# Editing a nanobody against a peptidase M15A domain protein

Target, a peptidase M15A C-terminal domain-containing protein from Pseudomonadota: MPLNWSDYPNFSAYEFACKCGQCNGRADMNPEFMAKLQELRNFVGPMRITSGFRCRNHPVEKNKKRPGAHSLGLAADIVPLKARRYDLLTTISDMRFKGIGVAKTFIHIDEGHPYAYRPASWSY

Starting nanobody: EVKLVESGGGLVQPGGSLRLSCAASGSTFRLPLMGWYRQTPGKQRDLVADITYLGLTKYGDSVKGRFTISRDNTKNTVYLQMNSLKPEDTAVYYCYGRTVSGKNYWGQGTQVTVSS

Computed backbone of the complex, before any changes:
């Protein structure tokens, strides 16, 4: 079923579109993940989505034997625009997001996938 | 600031039930996490249950299957339904909540006594 983006008033499909150049910008996000992300946005304020859906042709995904969380629409890479990174991280943990990846310039969150241990945190 | 007010404690016989409530007031805070701890004299507070804003729950091992946590986000209120109560459930029960900034807020506590 196509995602109804009006259910997520602070986000649009464009922000989550795959950047592979081959899939016409698919944004096949999981609706339960998007609801949880919308609530995170409600708590911490505006954020930039630096990566959302990644189809199987995406350069990061195409050599994987199994789809990762971004390919299942269960992940996003985000940058807070108002909140401190500390407050973002504590809220992500308190909302029980299953995966937390900390990069220099963004935070990865996900709701897991069948082939990964969760809950987990890591750095890049 | 957030103020947490518990209610519903009391004396009950073993096998009985109680329902605790905790209302958050003061500001228009939305709390990502709310829950209950309990404490017997001379011991640390132990987690009883907590619940995220979207309803994900966690329970202490000794209360799983007997206690149910829920929340009403329109009232900023968390509830604890306690069934099949045992004497070892006797404690002061504290409501808690965590804000976005990571601050913990605690209620004053409500006594639950399970005794014949």
């Amino acid at each position: 079923m196509p995602l109804n983006w009006s259910d997520y008033p602070n986000f649009s499909a464009y922000e989550f579109a795959c950047k592979c150049g081959q899939c016409n910008g698919r944004a096949d996000m999981n609706p339960e993940f998007m609801a949880k992300l919308q609530e995170l946005r409600n708590f911490v304020g505006p954020m930039r989505i630096t990566s959302g859906f990644r189809c199987r042709n995406h350069p990061v995904e195409k050599n994987k034997k199994r789809p990762g969380a971004h390919s299942l629409g269960l992940a996003a890479d985000i940058v807070p625009l108002k909140a401190r990174r500390y407050d973002l991280l504590t809220t992500i943990s308190d909302m029980r997001f299953k995966g937390i990846g900390v990069a220099k310039t963004f935070i990865h969150i996900d709701e897991g996938h069948p082939y990964a241990y969760r809950p987990a945190s890591w750095s890049y | 600031e957030v103020k947490l007010v518990e209610s519903g404690g009391g004396l009950v016989q073993p096998g009985g039930s109680l329902r605790l409530s905790c209302a958050a007031s003061g500001s228009t805070f939305r709390l990502p996490l709310m829950g209950w701890y309990r404490q017997t004299p001379g011991k640390q507070r132990d987690l009883v249950a907590d619940i995220t804003y979207l309803g994900l729950t966690k329970y202490g091992d000794s209360v799983k299957g007997r206690f149910t946590i829920s929340r009403d986000n329109t009232k900023n209120t968390v509830y604890l339904q306690m069934n099949s109560l045992k004497p070892e459930d006797t404690a002061v029960y504290y409501c808690y909540g965590r804000t976005v900034s990571g601050k913990n807020y605690w209620g004053q506590g409500t006594q639950v006594t399970v005794s014949s």

The site was mostly helical, with the target's hydrophobic Phe43 and Met95 among charged Lys36, Glu39, Asp94 and loop residue Arg96. All three of the binder's complementarity-determining regions (CDRs) reached it. Residues are numbered sequentially along each chain, not by an antibody scheme.

All structures and effects on binding were computed from a predicted interface, not measured.

## 1. L31F/T99D

With L31F/T99D in place, predicted binding was stronger than for the starting design, and this variant became the current lead. Binder position 31 in CDR1 only grazed target Phe43, before and after. In CDR3, Asp99 kept threonine's marginal contact with target Asp94 and also brushed Thr90, while binder Val100 lost its backbone hydrogen bond to target Thr90. These contacts did not explain the gain.

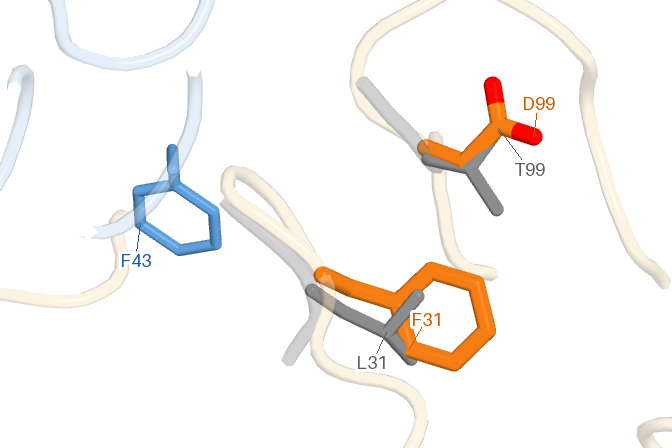
L31F/T99D with target Phe43, showing old side chains in gray, new ones in orange and target residues in blue. The close-ups each come from a single predicted structure, whose polar contacts are dashed; the text goes by what most predictions agree on, which may be fewer bonds.

## 2. L33R/G102S

When L33R/G102S was tried, the current lead remained by far the better predicted binder. Binder Leu33 in CDR1 had rested against target Asp94, and Gly102 in CDR3 had skimmed target Thr90. The variant could not be placed reliably. Arginine can pair with aspartate, but its length may have been a poor fit here, or the loop may have needed glycine's flexibility.

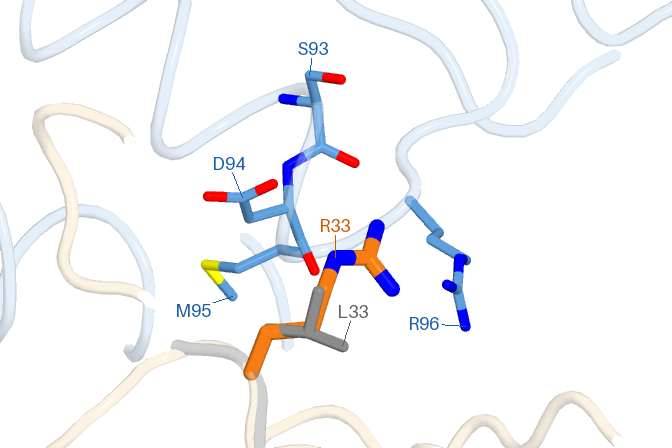
L33R laid onto the earlier pose, with target Asp94, Met95 and Arg96.

## 3. R30V/P32F

Relative to the current lead, R30V/P32F made the nanobody a far poorer predicted binder. In CDR1, Arg30 had formed a salt bridge with target Glu39, hydrogen-bonded to the Asn42 backbone and leaned on Phe43. Binder Pro32 had sat against target Phe43 and Thr91. No dependable pose emerged. Valine cannot make arginine's polar interactions, and phenylalanine is bulkier than proline, so either edit could have been responsible.

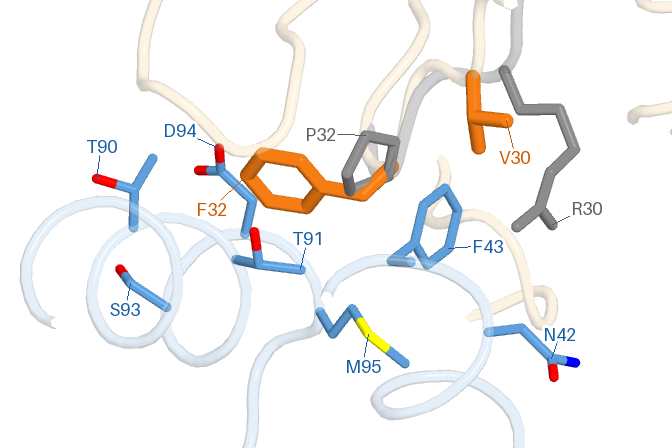
R30V/P32F laid onto the earlier pose, with target Asn42, Phe43 and Thr91.

## 4. T52Y/Y53K

The T52Y/Y53K variant showed much poorer predicted binding than the current lead. In CDR2, Thr52 had lain against target Met95 and Arg96, and Tyr53 against target Glu39 and Phe43. The new binding geometry was uncertain. A tyrosine ring may have overfilled the threonine's space, although the lysine's share could not be separated.

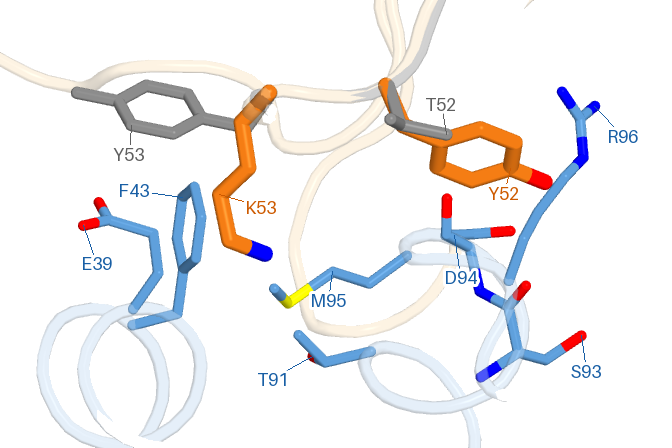
T52Y/Y53K laid onto the earlier pose, with target Glu39, Phe43, Met95 and Arg96.

## 5. D50V/S101M

Judged against the current lead, D50V/S101M conferred greatly diminished predicted binding. Valine removed the charge through which Asp50 in CDR2 had paired with target Arg96. Methionine replaced Ser101 in CDR3, which had lightly touched target Arg84, Tyr86, Asp87 and Thr90. Losing the salt bridge was a plausible cause, but the variant had no trustworthy pose to inspect.

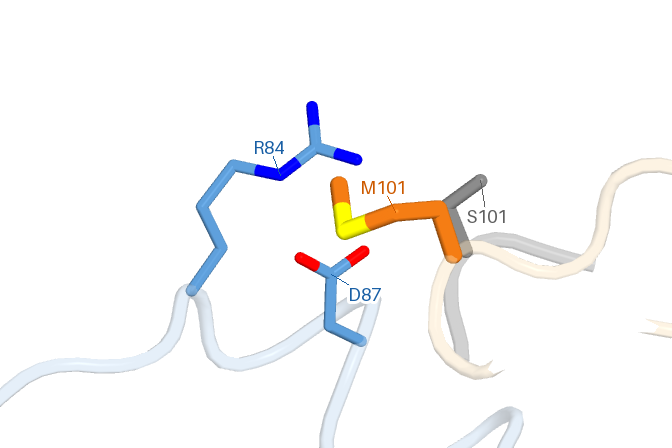
S101M laid onto the earlier pose, with target Arg84 and Asp87.

## 6. P32F/L54F

According to the prediction, the P32F/L54F variant bound far worse than the current lead. Binder Pro32 had contacted target Phe43 and Thr91, while Leu54 in CDR2 had lain along target Lys36 and Glu39. The variant's placement was unresolved. This further loss with P32F suggested that proline's compact, rigid ring suited the position, though the edit was never tested alone.

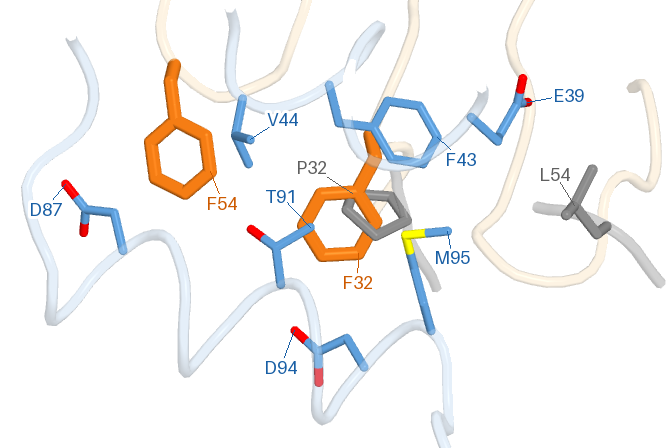
P32F/L54F with target Glu39, Phe43 and Thr91.

## 7. R30K/F31E

With R30K/F31E in place, predicted binding was much weaker than for the current lead, and no clear pose was found. Lysine kept the charge of binder Arg30 but lacked its flat guanidinium group, which may have suited target Glu39, Asn42 and Phe43. Alternatively, a charge at binder position 31 may have been unwelcome beside the target's Phe43 ring.

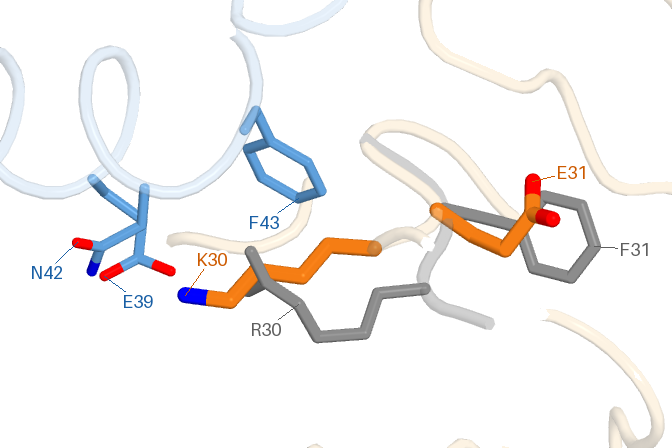
R30K/F31E laid onto the earlier pose, with target Glu39, Asn42 and Phe43.

## 8. Y53H/R98K

When Y53H/R98K was tried, the current lead remained the better predicted binder. Binder His53 retained tyrosine's packing against target Glu39 and Phe43 and added a hydrogen bond to Glu39. In CDR3, Lys98 preserved arginine's packing and salt bridge with target Asp94. The contacts therefore left the loss unexplained.

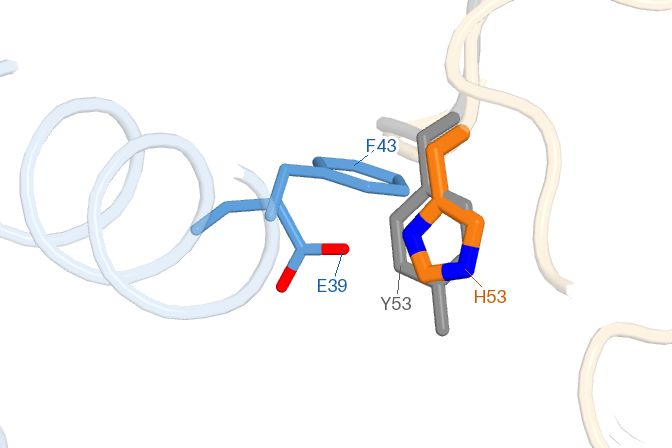
Y53H with target Glu39 and Phe43.

## 9. T28D/Y53S

Relative to the current lead, T28D/Y53S made the nanobody a better predicted binder, and both edits were carried forward. Position 28 in CDR1 had no persistent target contact in either form. Binder Ser53 still met target Phe43 and replaced tyrosine's packing against Glu39 with a hydrogen bond. Histidine had also made that bond, so serine's small size may have mattered, as may an indirect effect of binder Asp28.

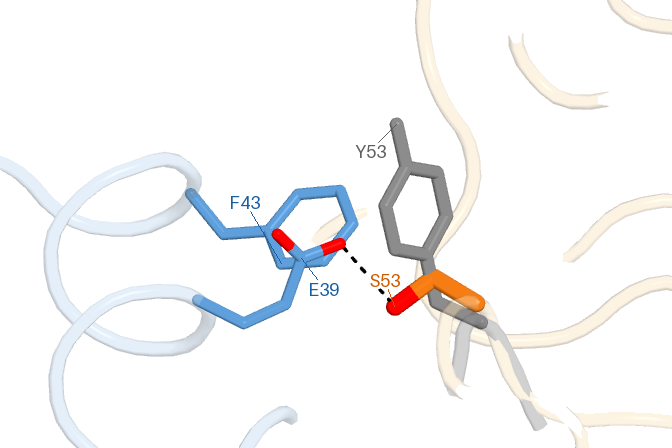
Y53S with target Glu39 and Phe43.

## 10. R30D/L56Q

The R30D/L56Q variant showed poorer predicted binding than the current lead. Leu56 in CDR2 had only skirted target Lys36, Met95 and Arg96, whereas glutamine hydrogen-bonded to Lys36 and settled against Arg96. Binder Asp30 still contacted target Phe43 but lost the salt bridge to Glu39. Reversing the charge near that glutamate probably outweighed any benefit from the glutamine.

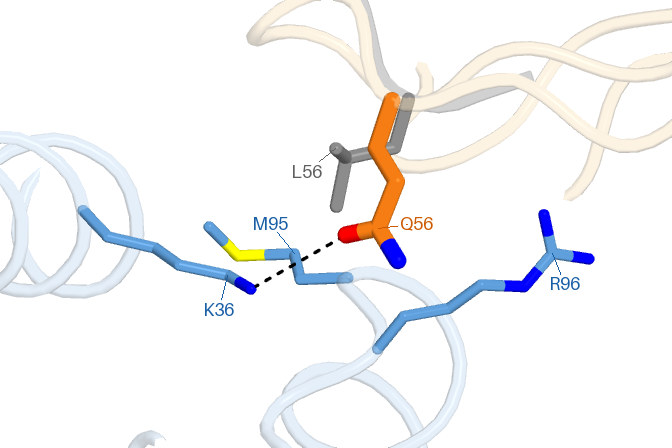
L56Q with target Lys36, Met95 and Arg96.

## 11. F29I/L56D

Judged against the current lead, F29I/L56D conferred improved predicted binding, and both edits were kept. Neither residue at position 29 in CDR1 engaged the target consistently. Of leucine's glancing contacts, binder Asp56 retained only that with target Arg96. Its negative charge may have complemented this basic patch, but no salt bridge appeared, and neither edit could be credited alone.

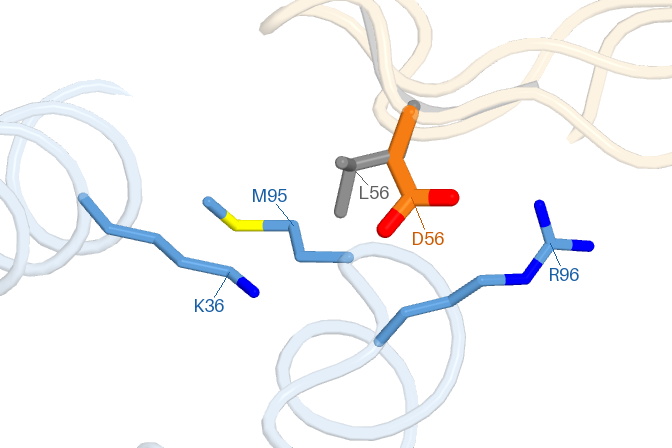
L56D with target Lys36, Met95 and Arg96.

## 12. R30E/L33E

According to the prediction, the R30E/L33E variant bound far worse than the current lead. Binder Arg30 had paired with target Glu39, and binder Leu33 had rested on target Asp94. Each edit thus introduced an acid where the target already presented one. Repulsion was a likely cause, although the pose was too uncertain to confirm it.

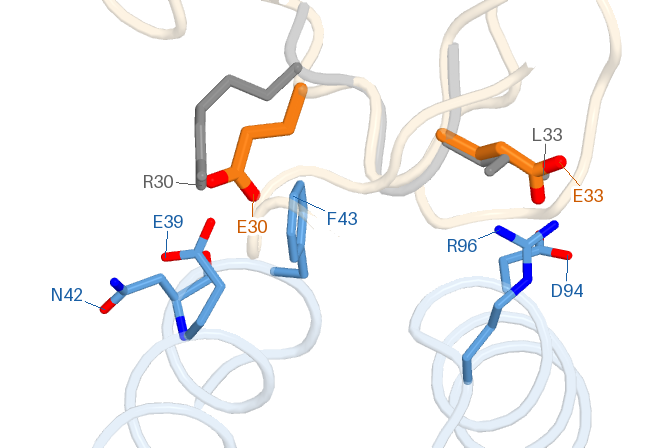
R30E/L33E laid onto the earlier pose, with target Glu39, Phe43 and Asp94.

## 13. S53Q/D56E

With S53Q/D56E in place, predicted binding was much weaker than for the current lead. Binder Gln53 stayed against target Phe43 but lost serine's hydrogen bond to Glu39. Binder Glu56 reached further than aspartate, lying against target Arg96 and forming a salt bridge with the target's Lys98. Despite those additions, one or both positions appeared to favor the shorter side chain.

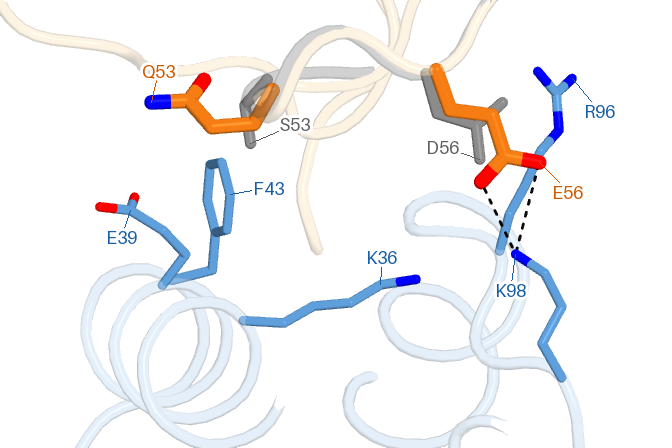
S53Q/D56E with target Glu39, Phe43, Arg96 and Lys98.

## 14. R30Y/T52Y

When R30Y/T52Y was tried, the current lead remained much the better predicted binder. The variant lacked a credible pose. Binder Tyr30 could not replace arginine's salt bridge with target Glu39, and binder Tyr52 may have crowded target Met95 and Arg96, where threonine had fitted.

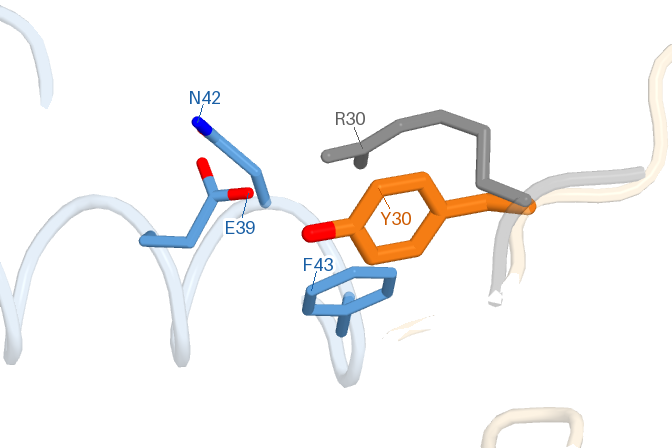
R30Y laid onto the earlier pose, with target Glu39, Asn42 and Phe43.

## 15. L33M/G102F

Relative to the current lead, L33M/G102F made the nanobody a poorer predicted binder. Binder Phe102 pressed against target Thr90, which glycine had only grazed, and binder Asp56 gained a backbone hydrogen bond to target Arg96. However, binder Met33 hardly reached target Asp94, and binder Arg98 stopped packing against it. Binder Val100 also lost its packing with target Asp87 and its backbone hydrogen bond to Thr91. Such scattered changes suggested that the interface had shifted.

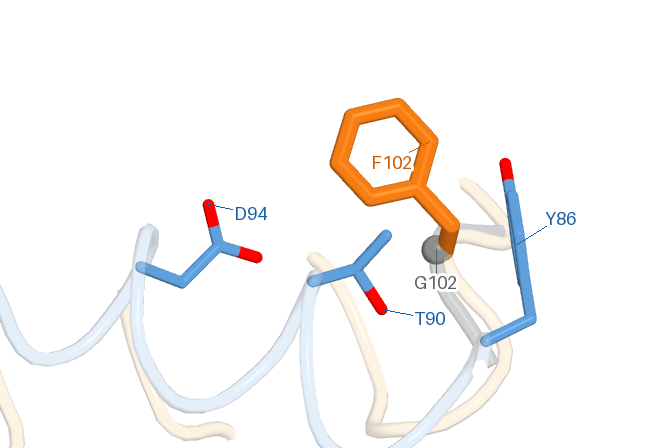
G102F with target Tyr86, Thr90 and Asp94.

## 16. L54R/K58E

The L54R/K58E variant showed poorer predicted binding than the current lead. Binder Arg54 kept leucine's contacts with target Lys36 and Glu39, adding packing against Ala35 and a salt bridge with Glu32. In CDR2, Lys58 had lain against target Arg96 despite their like charges, whereas glutamate scarcely touched it. The lost packing may have mattered more than the apparently better charge match.

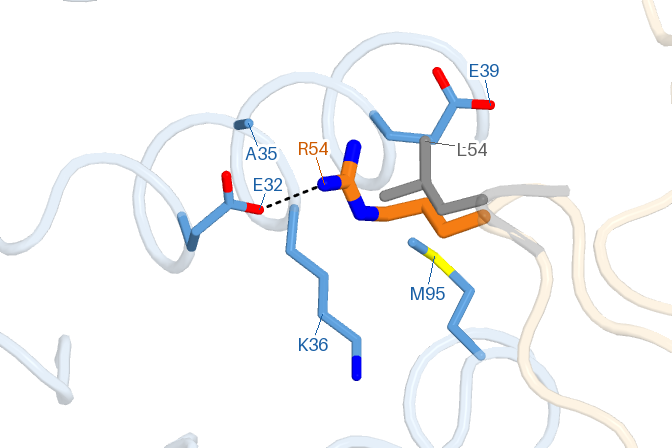
L54R with target Glu32, Ala35, Lys36 and Glu39.

## 17. R30V/T52V

Judged against the current lead, R30V/T52V conferred sharply diminished predicted binding. Binder Val52, shaped like threonine but lacking its hydroxyl, still met target Met95 and Arg96. Binder Val30 stayed against target Phe43 without the salt bridge to Glu39, and binder Val100 lost its packing with target Asp87. The missing salt bridge was the likeliest cause, though T52V may have contributed.

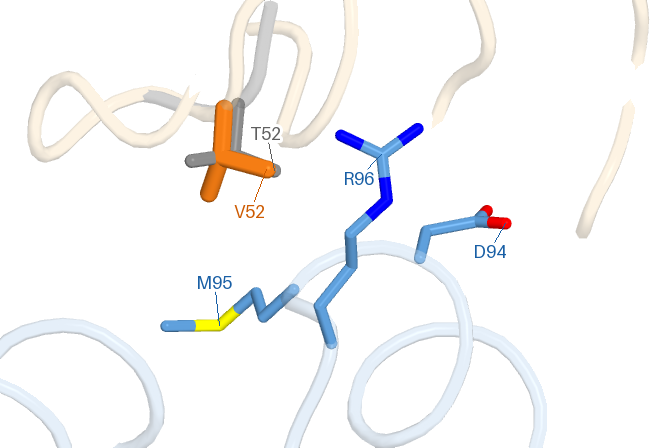
T52V with target Asp94, Met95 and Arg96.

## 18. D50N/S101N

According to the prediction, the D50N/S101N variant bound far worse than the current lead, and its orientation was uncertain. Asparagine preserved the size of binder Asp50 but not the charge that paired with target Arg96. As with D50V/S101M, this pointed to the salt bridge. Both variants, however, also enlarged binder Ser101 near target Arg84 and Asp87.

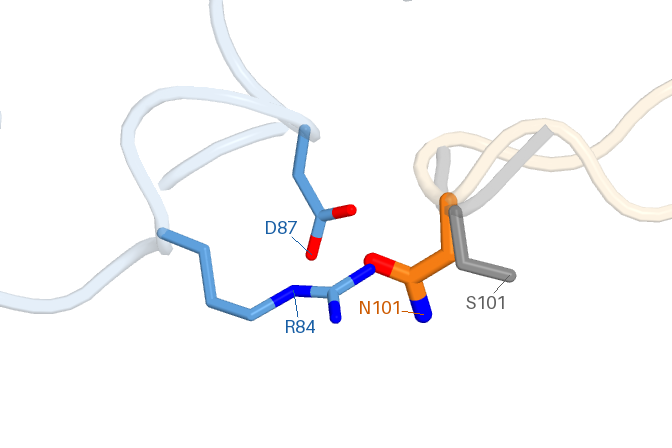
S101N laid onto the earlier pose, with target Arg84 and Asp87.

## 19. T52N/L54R

With T52N/L54R in place, predicted binding was much weaker than for the current lead. Binder Asn52 exchanged threonine's packing against target Met95 and Arg96 for a hydrogen bond to the Asp94 backbone. Binder Arg54 added contact with target Met95 and a salt bridge with Glu39. Meanwhile, binder Lys58, Arg98 and Val100 lost their packing with target Arg96, Asp94 and Asp87, respectively. The new polar bonds apparently did not compensate for the looser fit.

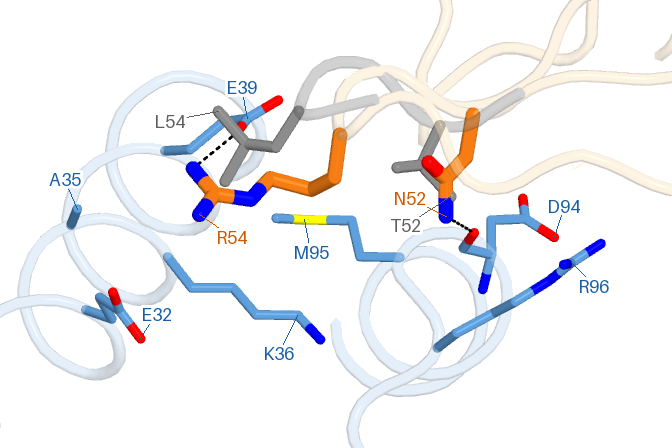
T52N/L54R with target Glu39, Asp94, Met95 and Arg96.

## The final design

The best design was variant 11, which carried T28D/F29I/L31F/Y53S/L56D/T99D. It was predicted to bind far better than the starting nanobody, with a confidently modelled interface.

Final nanobody: EVKLVESGGGLVQPGGSLRLSCAASGSDIRFPLMGWYRQTPGKQRDLVADITSLGDTKYGDSVKGRFTISRDNTKNTVYLQMNSLKPEDTAVYYCYGRDVSGKNYWGQGTQVTVSS

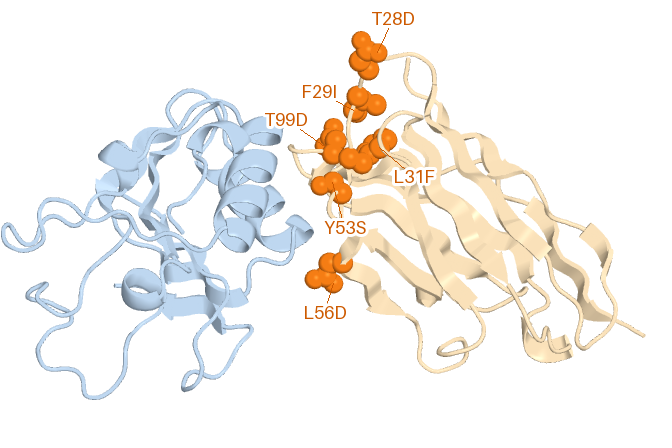
The final complex, with the target in pale blue, the binder in pale orange and side chains that differ from the start as orange spheres.

## What this target wants from a binder

Because edits came in pairs, preferences at single positions remained inferences. The predictions favored salt bridges from binder Arg30 to target Glu39, binder Asp50 to target Arg96 and binder Arg98 to target Asp94.

Alongside these, they favored compact or aliphatic side chains: binder Pro32 and Val100 against target Phe43, binder Leu33 against target Asp94, binder Thr52 against target Met95 and Arg96, and binder Leu54 along target Lys36 and Glu39. The preferred CDR2 also had a small hydrogen-bond donor, Ser53, facing target Glu39, with a short Asp56 and the long chain of Lys58 near target Arg96.

The predictions disfavored variants that replaced binder Arg30, even with lysine, neutralized Asp50, put a charge at position 33, or placed aromatic rings at positions 32, 52, 54 or 102. Added hydrogen bonds and salt bridges did not by themselves signal better predicted binding, particularly when established contacts were lost.